Scientist: The target is a peptidylprolyl isomerase from the FCB group of bacteria, with the sequence MRAAHIVVDNEALAEVLLTKAKAGADFSLLARTHSKDPSGSDGGDLGPFKPGDLIPAFEQLVQSLAPGDVGGALKTPRGFHVIKRIY
The binder is a nanobody, and its starting sequence is QVQLQESGGGLVQAGGSLRLSCAASGRGVSRIAMGWFRQAPGKEREFVATIDSSGDDTYYTDSVKGRFTISRDNAKNTVYLQMNSLKPDDTAVYYCAATRHSDPIFLSPKFYPYWGQGTQVTVSS

Computed backbone of the complex, before any changes:
């Protein structure tokens, strides 16, 4: 599997970004503009991963998405994650 | 560039405790997640624990949950692993590692570009 994420510390912003991304907005641009995580400068891309590579909650959300779909917002102590499944 | 150095390993009897330290240096060390991995003889390096850049969020592998505590002191750029109720199966070289991310969601060594040289922990029965 492969996914990208956007991390923000505001729930309302996360919901706006989720809506825009589901409507077809460029996920990489949204990540570069809004994400608080260092990966945002690279479009939020986490690279390829296998089951067991990430914490279960994150992998389960990605597994629930079809390739190309966007999900979330997943709340963590770090903030709110908007997640796109790449494949 | 991040440099990591572990300390605190040694020989301890089963049921005992050890505290490992990982001194970190380099640009941005306070903004990245860090973790501990271990490698027993003849086995692959395995995830033990991770902590986010602020020290508020942690994740542990099931076999150490409730016995080990990861913490960090960003004023000292040091991450700790408090190991209690040690078992012979905990015997390994323990490695400190750091990601390029702030989140403690990475359980695989491939997400950790920075590694210390390791410290030996030996738990005798």
């Amino acid at each position: 599997m492969r996914a990208a994420h956007i991390v923000v510390d505001n729930e309302a912003l996360a919901e706006v970004l989720l809506t825009k991304a589901k409507a077809g907005a460029d996920f990489s641009l949204l990540a570069r503009t809004h994400s608080k995580d260092p990966s945002g400068s690279d479009g939020g891309d986490l690279g390829p991963f296998k089951p067991g590579d990430l914490i279960p909650a994150f992998e389960q959300l990605v597994q629930s998405l079809a390739p190309g779909d966007v999900g979330g917002a997943l709340k963590t102590p770090r903030g709110f994650h908007v997640i796109k499944r790449i494949y | 560039q991040v440099q990591l150095q572990e300390s605190g390993g040694g020989l301890v009897q089963a049921g005992g405790s050890l505290r490992l330290s990982c001194a970190a240096s380099g640009r941005g060390v306070s903004r990245i997640a860090m973790g501990w991995f271990r490698q027993a003889p003849g086995k692959e390096r395995e995830f033990v624990a991770t902590i986010d850049s602020s020290g508020d969020d942690t994740y542990y592998t099931d076999s150490v949950k409730g016995r080990f505590t990861i913490s960090r002191d960003n004023a000292k750029n040091t991450v700790y692993l408090q190991m209690n109720s040690l078992k012979p199966d905990d015997t390994a070289v323990y490695y400190c590692a750091a990601t390029r991310h702030s989140d403690p969601i990475f359980l695989s060594p491939k997400f950790y570009p920075y590694w210390g040289q390791g410290t030996q922990v030996t738990v005798s029965s």
Which part of the target does it sit on?

Colleague: A patch with two characters. One side is greasy: L46, F49, L54, I55, P56 and F58. The other is polar or charged: D37, T76, R78 and H81, with P38 and P77 close by. D53 adds a negative charge beside the greasy part. The starting binder reaches this patch with CDR2 and a long CDR3. Its D52 pairs with the target's R78, while I105, F106, L107 and F111 cover the greasy side. Binder residues are numbered straight along the chain, not by an antibody scheme.

Scientist: How solid is all this?

Colleague: These nanobodies have been neither made nor tested: the structures are computed, and every effect on binding is a prediction.

Scientist: Start with H101M+D103N+L107E, all in CDR3. In the starting design H101 hydrogen-bonds to the target's D37. D103 forms a salt bridge with R78 but also sits near D37, a like charge. L107 packs on D53, L54 and I55 and shares a backbone-to-backbone hydrogen bond with D53. Should this variant be considered a downgrade?

Colleague: Yes, a large one, by prediction. The model gives no dependable placement for the new side chains, so there are no new contacts to read. A likely problem is charge: D103N removes a negative charge facing R78, and L107E adds one near D53. The three mutations came together, so none can be blamed alone. The start remains the best design so far.

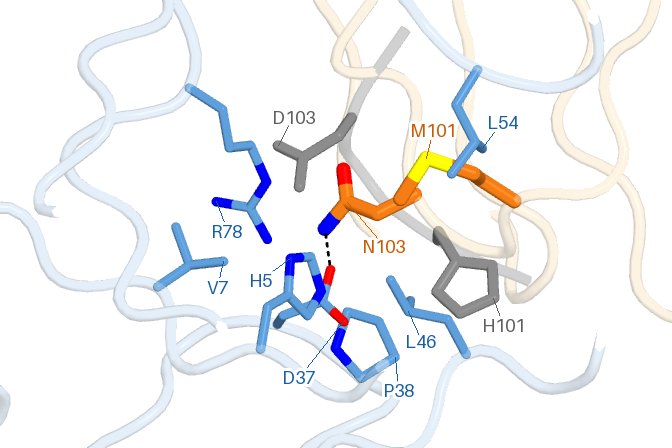
Close-up of H101M and D103N, with the old side chains gray, the new ones orange and the target's H5, V7, D37, P38, L46, L54 and R78 blue. Dashes in these pictures mark polar contacts in a single prediction; the text goes by what most predictions agree on, which may be fewer bonds.

Scientist: Next, I32Y in CDR1. I32 has no lasting contact with the target. Does the variant bind more tightly or more loosely than the start?

Colleague: Neither; it is predicted to bind about as well. Y32 finds no lasting contact either, which probably explains the flat result. Nearby, D57 picks up a salt bridge with R78 while D103 loses its own, so the changes elsewhere look like a trade. The mutation isn't carried forward.

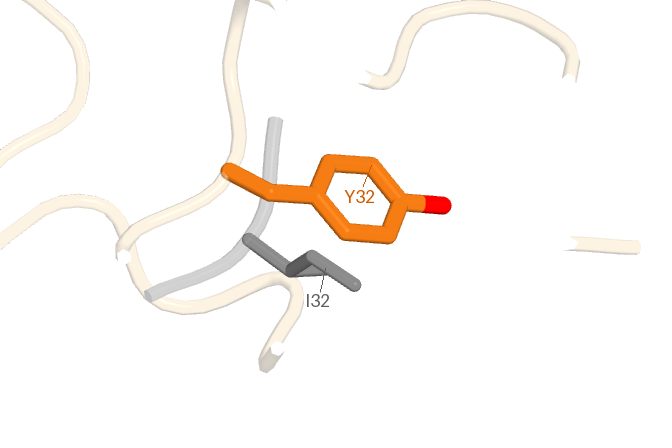
Close-up of I32Y, with no target residue near enough to be drawn.

Scientist: Now S102N in CDR3. S102 hydrogen-bonds to D37 through both its backbone and its side chain, and to R78 through its side chain. Is the mutation bad news for binding?

Colleague: Yes, binding is predicted to suffer, plainly though not drastically. No trustworthy arrangement of N102 emerges. Asparagine is also polar, so size is the likelier issue: the larger side chain may not fit where serine does. S102 stays.

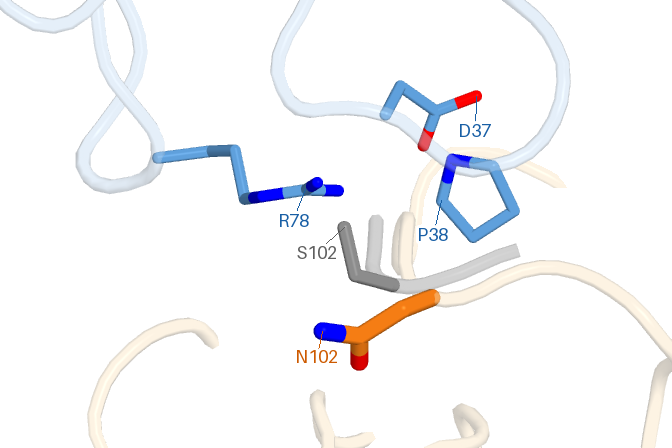
Close-up of S102N, with the target's D37, P38 and R78.

Scientist: And D52K, in CDR2? D52 packs on R78 and forms a salt bridge with it. Does lysine improve the affinity?

Colleague: No, predicted affinity drops a long way. The modelled position of K52 can't be relied on, but the chemistry suggests a reason: a positive side chain now faces the positive R78, so attraction probably becomes repulsion. D52 stays.

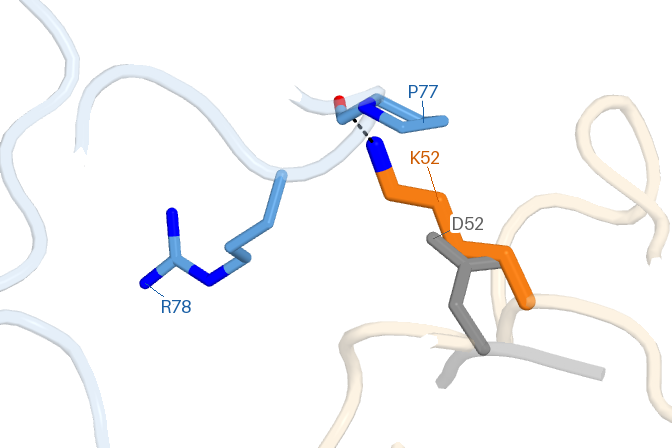
Close-up of D52K, with the target's P77 and R78.

Scientist: Take L107D by itself, then. L107 packs on D53, L54 and I55, besides its backbone bond with D53. Is this variant a downgrade from the best design so far?

Colleague: Yes, a large predicted downgrade. Again the new side chain has no reliable placement. Aspartate swaps a greasy side chain for a charged one and puts that charge near D53, also negative, so it is probably unwelcome on both counts. L107 stays.

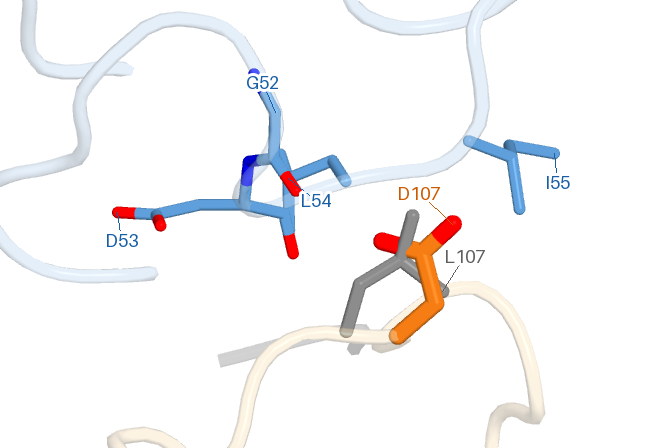
Close-up of L107D, with the target's G52, D53, L54 and I55.

Scientist: Consider H101F. The histidine hydrogen-bonds to D37, and phenylalanine can't do that with its side chain. Tighter or looser?

Colleague: Tighter, by prediction, and plainly so. F101 packs on S39 and L46 instead. Elsewhere, the binder's R31 now packs on P38 and F111 on F49. The likely reason is that a greasy aromatic ring suits L46 well enough to make up for the lost hydrogen bond. H101F is carried forward, so the best design so far has F101.

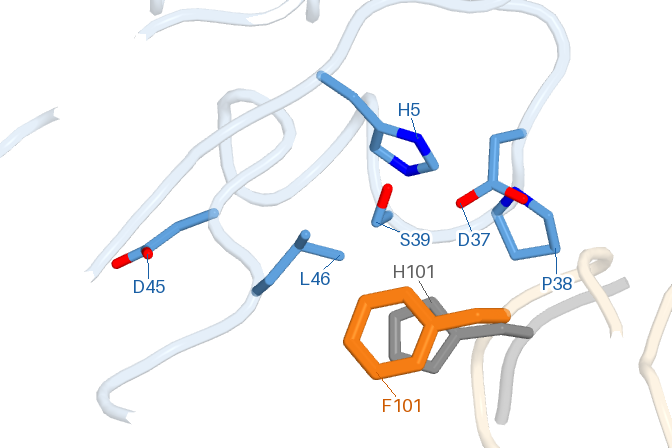
Close-up of H101F, with the target's H5, D37, P38, S39, D45 and L46.

Scientist: With F101 in place, I32Y comes round again. I32 still has no lasting contact with the target. Is it bad news this time?

Colleague: No, neutral news: predicted binding is about the same. Y32 does pack on P38 here, but R31 already packs on that proline, so the extra contact may add little. The variant isn't adopted, and I32 stays for now.

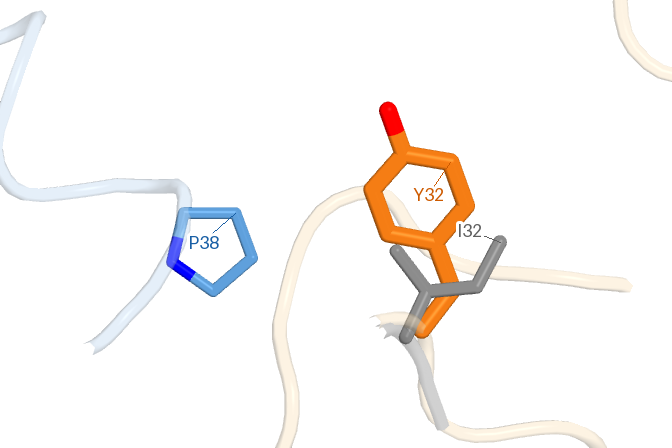
Close-up of I32Y in the F101 design, with the target's P38.

Scientist: Then a combination, I32Y+D57S+F101H, which puts the histidine back. I32 touches nothing lasting, D57 in CDR2 packs on P77, and F101 packs on S39 and L46. Does the set improve the affinity?

Colleague: Yes, predicted affinity improves, by a plain margin. H101 regains its hydrogen bond to D37, S57 keeps the packing on P77, and Y32 again has no lasting contact. D103 now hydrogen-bonds to T76 and H81, and P104 packs on P77, though S102 gives up its bonds to D37. I32Y was neutral both times alone, so it probably isn't the main source, but D57S and F101H can't be separated here. All three are carried forward: the best design so far has Y32, S57 and H101.

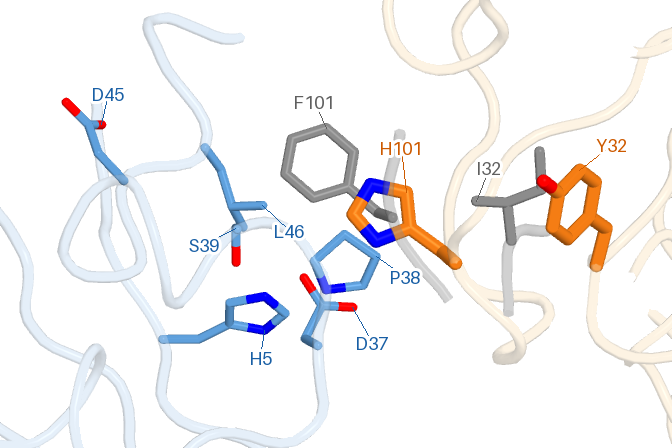
Close-up of I32Y and F101H, with the target's H5, D37, P38, S39, D45 and L46.

Scientist: On that design, S54D+H101K+F111L. S54 in CDR2 only just reaches R78, H101 hydrogen-bonds to D37, and F111 in CDR3 packs on D53 and L54. Upgrade or downgrade?

Colleague: A large downgrade, as predicted. None of the three new side chains settles into a believable position, so the contacts offer no explanation. On paper D54 could suit R78 and K101 could suit D37, which shows that matching charges is not enough in itself. The loss can't be assigned to any one mutation, and none is kept.

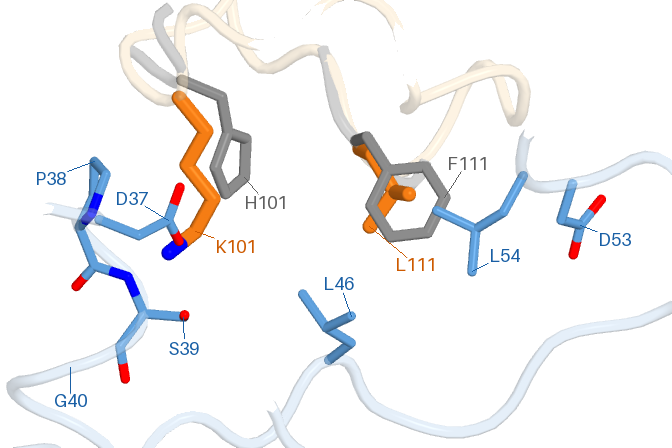
Close-up of H101K and F111L, the variant laid onto the earlier design's pose, with the target's D37, P38, S39, G40, L46, D53 and L54.

Scientist: P104A is a small change in CDR3. P104 packs on P77, and alanine has less to pack with. Does the variant bind more tightly or more loosely?

Colleague: More tightly, and by a large predicted margin. A104 itself has only a marginal contact with I55, so the gain probably comes from its neighbours. S54 now hydrogen-bonds to R78, and D56 forms a salt bridge with R78 and packs on P77. The smaller side chain may leave room for CDR2 to come into play, though that is an inference. P104A is carried forward.

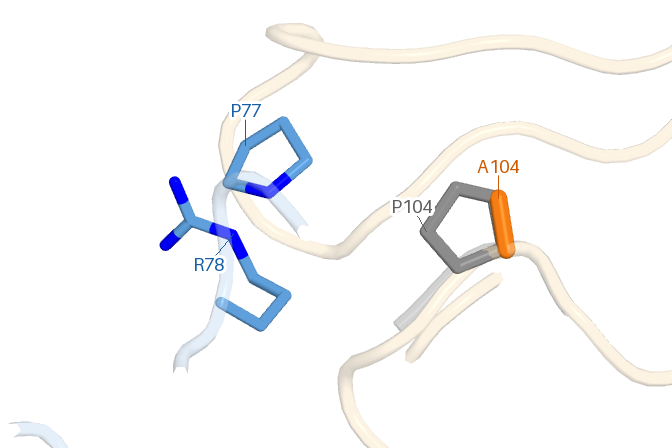
Close-up of P104A, with the target's P77 and R78.

Scientist: F111L now stands alone. F111 packs on D53 and L54. Is losing the ring bad news?

Colleague: Yes, predicted binding suffers, plainly. L111 keeps D53 but lets go of L54. Nearby, S108 loses its backbone hydrogen bond with D53, and K110 loses its bond to the backbone of P48 and its packing on F49. R31 and Y32 gain contacts around P38, evidently not enough to compensate. Leucine is smaller and has no aromatic ring, so it probably supports this corner less well. F111 stays.

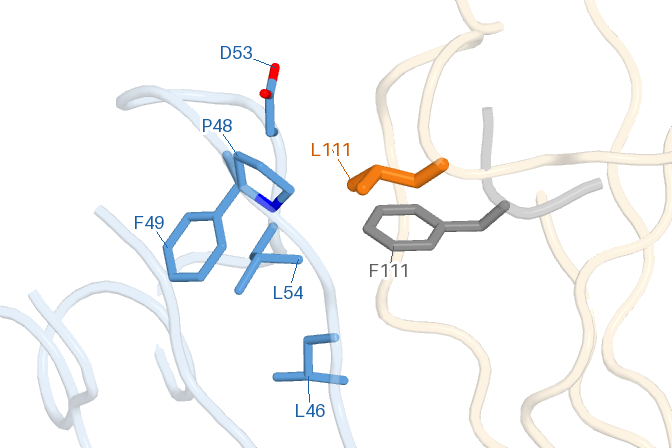
Close-up of F111L, with the target's L46, P48, F49, D53 and L54.

Scientist: Back to 101, with H101Y. The histidine holds D37 by a hydrogen bond. Does tyrosine improve the affinity?

Colleague: No, predicted affinity drops sharply. Y101 packs on S39 and L46, the same residues F101 used when it helped the starting design. The contacts therefore don't explain the loss. What suits position 101 may depend on the rest of the binder, which has changed since then. H101 stays.

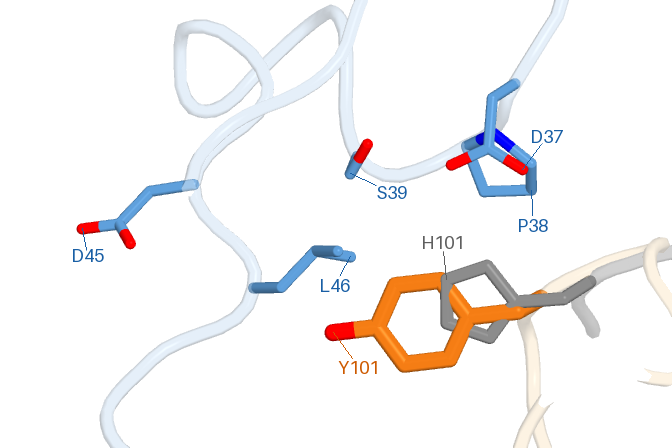
Close-up of H101Y, with the target's D37, P38, S39, D45 and L46.

Scientist: Another combination: D52E+A104F+I105P. D52 packs on R78 and pairs with it, and A104 lightly meets I55. I105 packs on I55 and F58 and shares a backbone-to-backbone hydrogen bond with I55. Is this a downgrade from the best design so far?

Colleague: Yes, a large one, by prediction. E52 keeps the salt bridge, and F104 packs widely, on H5, L54, I55, F58 and H81. But P105 keeps only its packing on I55, the whole binder shifts, and S54 and D56 lose their hold on R78. Proline's backbone has no hydrogen to donate, which may contribute, but the three mutations can't be told apart. None is kept.

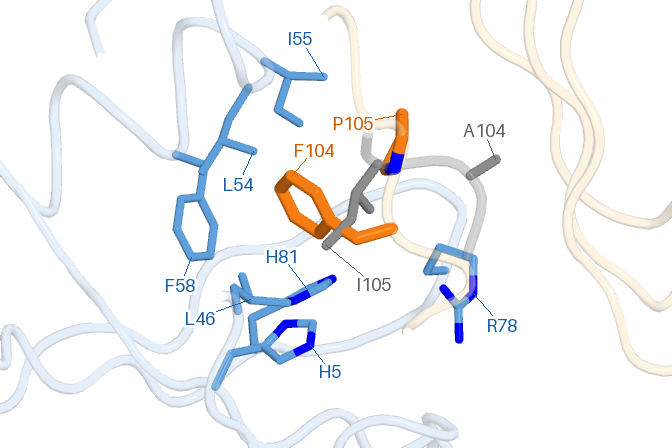
Close-up of A104F and I105P, the old binder laid onto the new pose, with the target's H5, L46, L54, I55, F58, R78 and H81.

Scientist: F106S, also in CDR3. F106 packs on L46 and L54. Tighter or looser?

Colleague: Much looser, by prediction. S106 only grazes D53 and L54. S57 and H101 find new hydrogen bonds to the target's backbone, but S54 and D56 lose theirs to R78. Serine is small and polar, so it probably can't fill the greasy space that the ring covers. F106 stays.

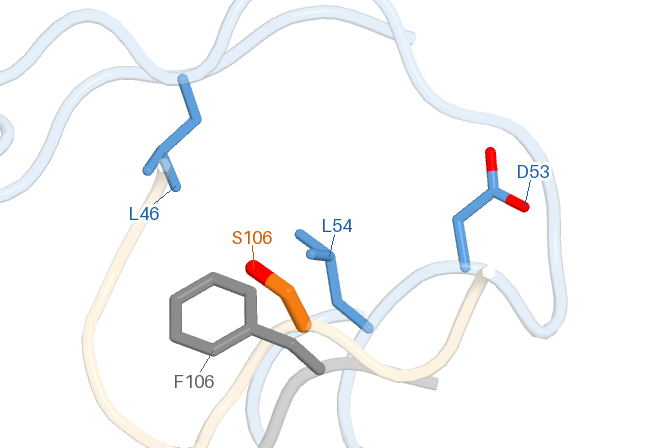
Close-up of F106S, with the target's L46, D53 and L54.

Scientist: What about S53W in CDR2? S53 has just a glancing contact with R78, and tryptophan could offer far more surface. Bad news or good?

Colleague: Bad news: binding is predicted to fall a long way. W53 does pack on R78, but D56 loses its packing on P77 and S102 its packing on R78. The bulky side chain probably crowds out neighbours that were already well placed. S53 stays.

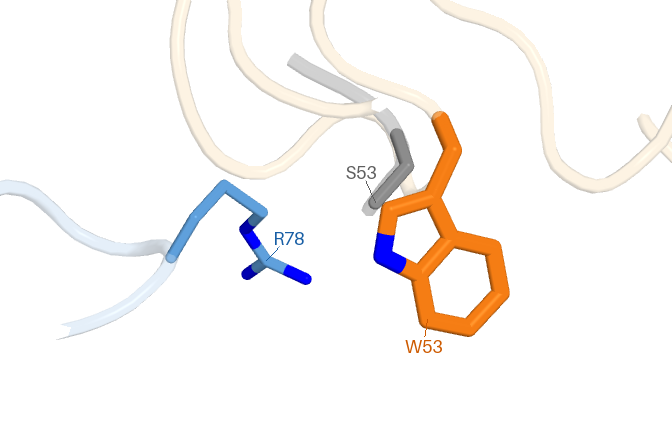
Close-up of S53W, with the target's R78.

Scientist: Then S57R+F106L+S108G. S57 packs on P77 and F106 on L46 and L54. S108 packs on D53 and shares a backbone-to-backbone hydrogen bond with it. Does this set improve the affinity?

Colleague: No, predicted affinity drops heavily. R57 still packs on P77, and G108 keeps the backbone bond, but L106 has only weak contact with its surroundings. K110 also loses its salt bridge with D53. The weaker greasy packing at 106 may be part of it, but the blame can't be divided among the three. None is carried forward.

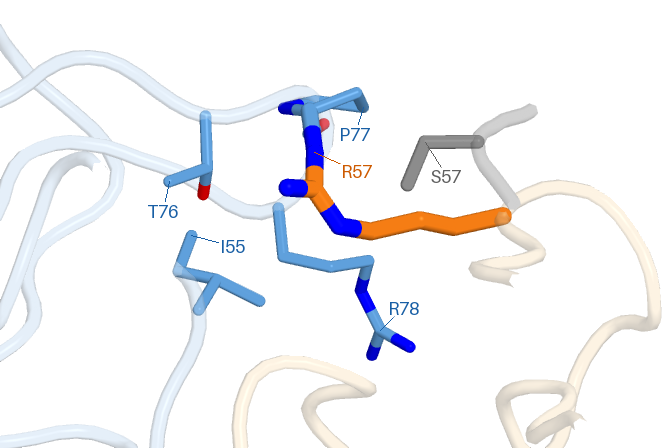
Close-up of S57R, with the target's I55, T76, P77 and R78.

Scientist: H101G strips 101 back to almost nothing, where the histidine hydrogen-bonds to D37. Should it count as a downgrade?

Colleague: Yes, a large predicted one. G101 merely brushes D37 and P38. S102 takes up hydrogen bonds to D37, yet that doesn't rescue the variant. Glycine has no side chain to offer D37, which probably costs something, though the contacts don't fully account for so big a drop. H101 stays.

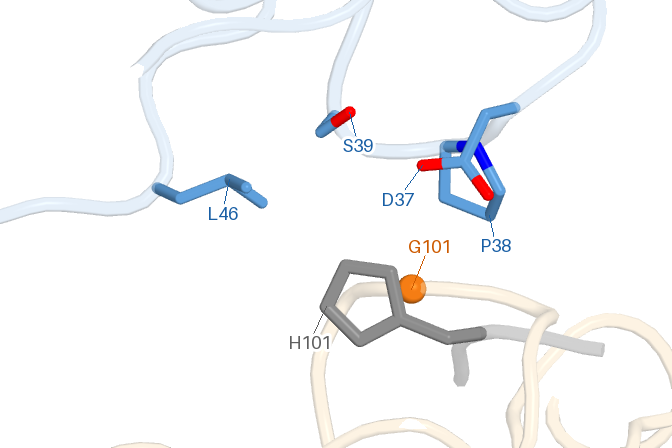
Close-up of H101G, with the target's D37, P38, S39 and L46.

Scientist: D103Q next. D103 hydrogen-bonds to T76 and H81 and packs on T76 and R78. Glutamine is still polar, so does the variant bind more tightly or more loosely?

Colleague: Far more loosely, by prediction. Q103 hydrogen-bonds to D37 and packs on D37, R78 and H81, but the bonds to T76 and H81 are gone. Glutamine is also uncharged, so it probably suits the positive R78 less well than aspartate does. D103 stays.

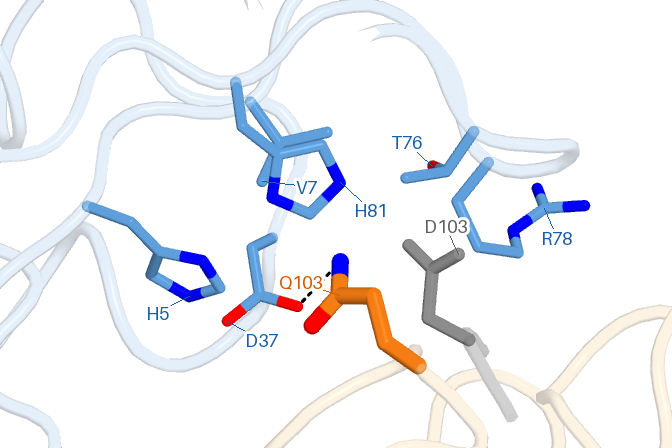
Close-up of D103Q, with the target's H5, V7, D37, T76, R78 and H81.

Scientist: And F111W, which keeps an aromatic ring at 111? F111 packs on D53 and L54. Bad news?

Colleague: No, neutral: predicted binding is about the same. W111 keeps both contacts, adds packing on F49 and hydrogen-bonds to the backbone of L46. Against that, S108 loses its backbone bond with D53, and K110 its packing on F49. The gains and losses probably offset each other. The variant isn't adopted.

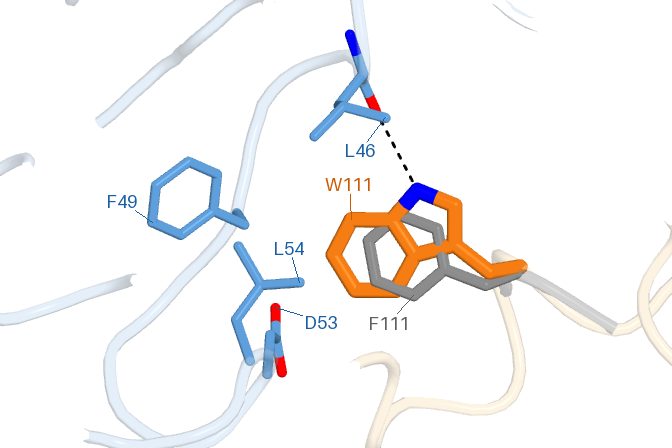
Close-up of F111W, with the target's L46, F49, D53 and L54.

Scientist: So which design comes out best overall?

Colleague: The one with P104A, which differs from the start by I32Y+D57S+P104A and is predicted to bind far better than it. Its sequence is QVQLQESGGGLVQAGGSLRLSCAASGRGVSRYAMGWFRQAPGKEREFVATIDSSGDSTYYTDSVKGRFTISRDNAKNTVYLQMNSLKPDDTAVYYCAATRHSDAIFLSPKFYPYWGQGTQVTVSS

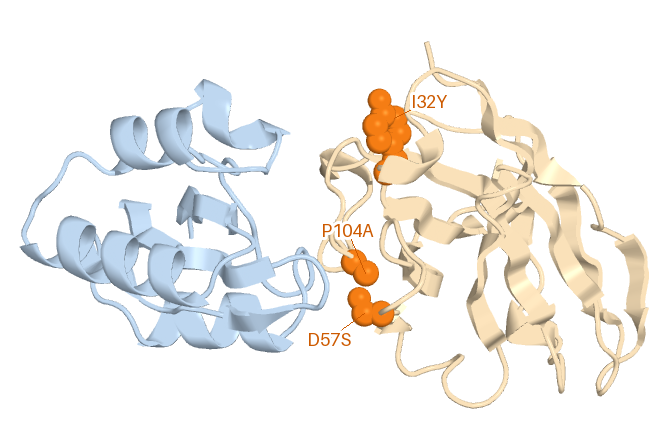
The whole final complex, target pale blue and binder pale orange, with the side chains that differ from the start shown as orange spheres.

Scientist: What does this target want from a binder, then?

Colleague: The predictions favor negative charge facing R78. D52 and D103 matter most clearly: D52K and D103Q each cost a great deal alone. D56 also pairs with R78 in the final design, though it was never varied. Glutamate at 52 keeps the salt bridge, but it was tried only within a losing set.

Scientist: And the greasy side?

Colleague: It favors large greasy side chains from CDR3. Position 106 wants phenylalanine rather than serine, and 107 wants leucine rather than aspartate. Position 111 wants an aromatic ring: tryptophan matches phenylalanine, while leucine falls short. I105 covers I55 and F58, but its only replacement, proline, came in a set. K110 reaches D53 and the backbone of P48, and was never varied.

Scientist: Where should side chains stay small?

Colleague: At 53, where tryptophan does badly; at 102, where serine beats asparagine; and at 104, where alanine is far better than proline. Serine at 57 belongs to a winning set but was never isolated.

Scientist: That leaves 101 and 32.

Colleague: Histidine is the safest choice at 101 in the final design, since tyrosine and glycine both do much worse there. Phenylalanine helped in the starting design, so the preference may depend on context. Position 32 hardly matters between isoleucine and tyrosine. Above all, avoid positive charge at 52, acid at 107, and bulk at 53, even when it promises more contact.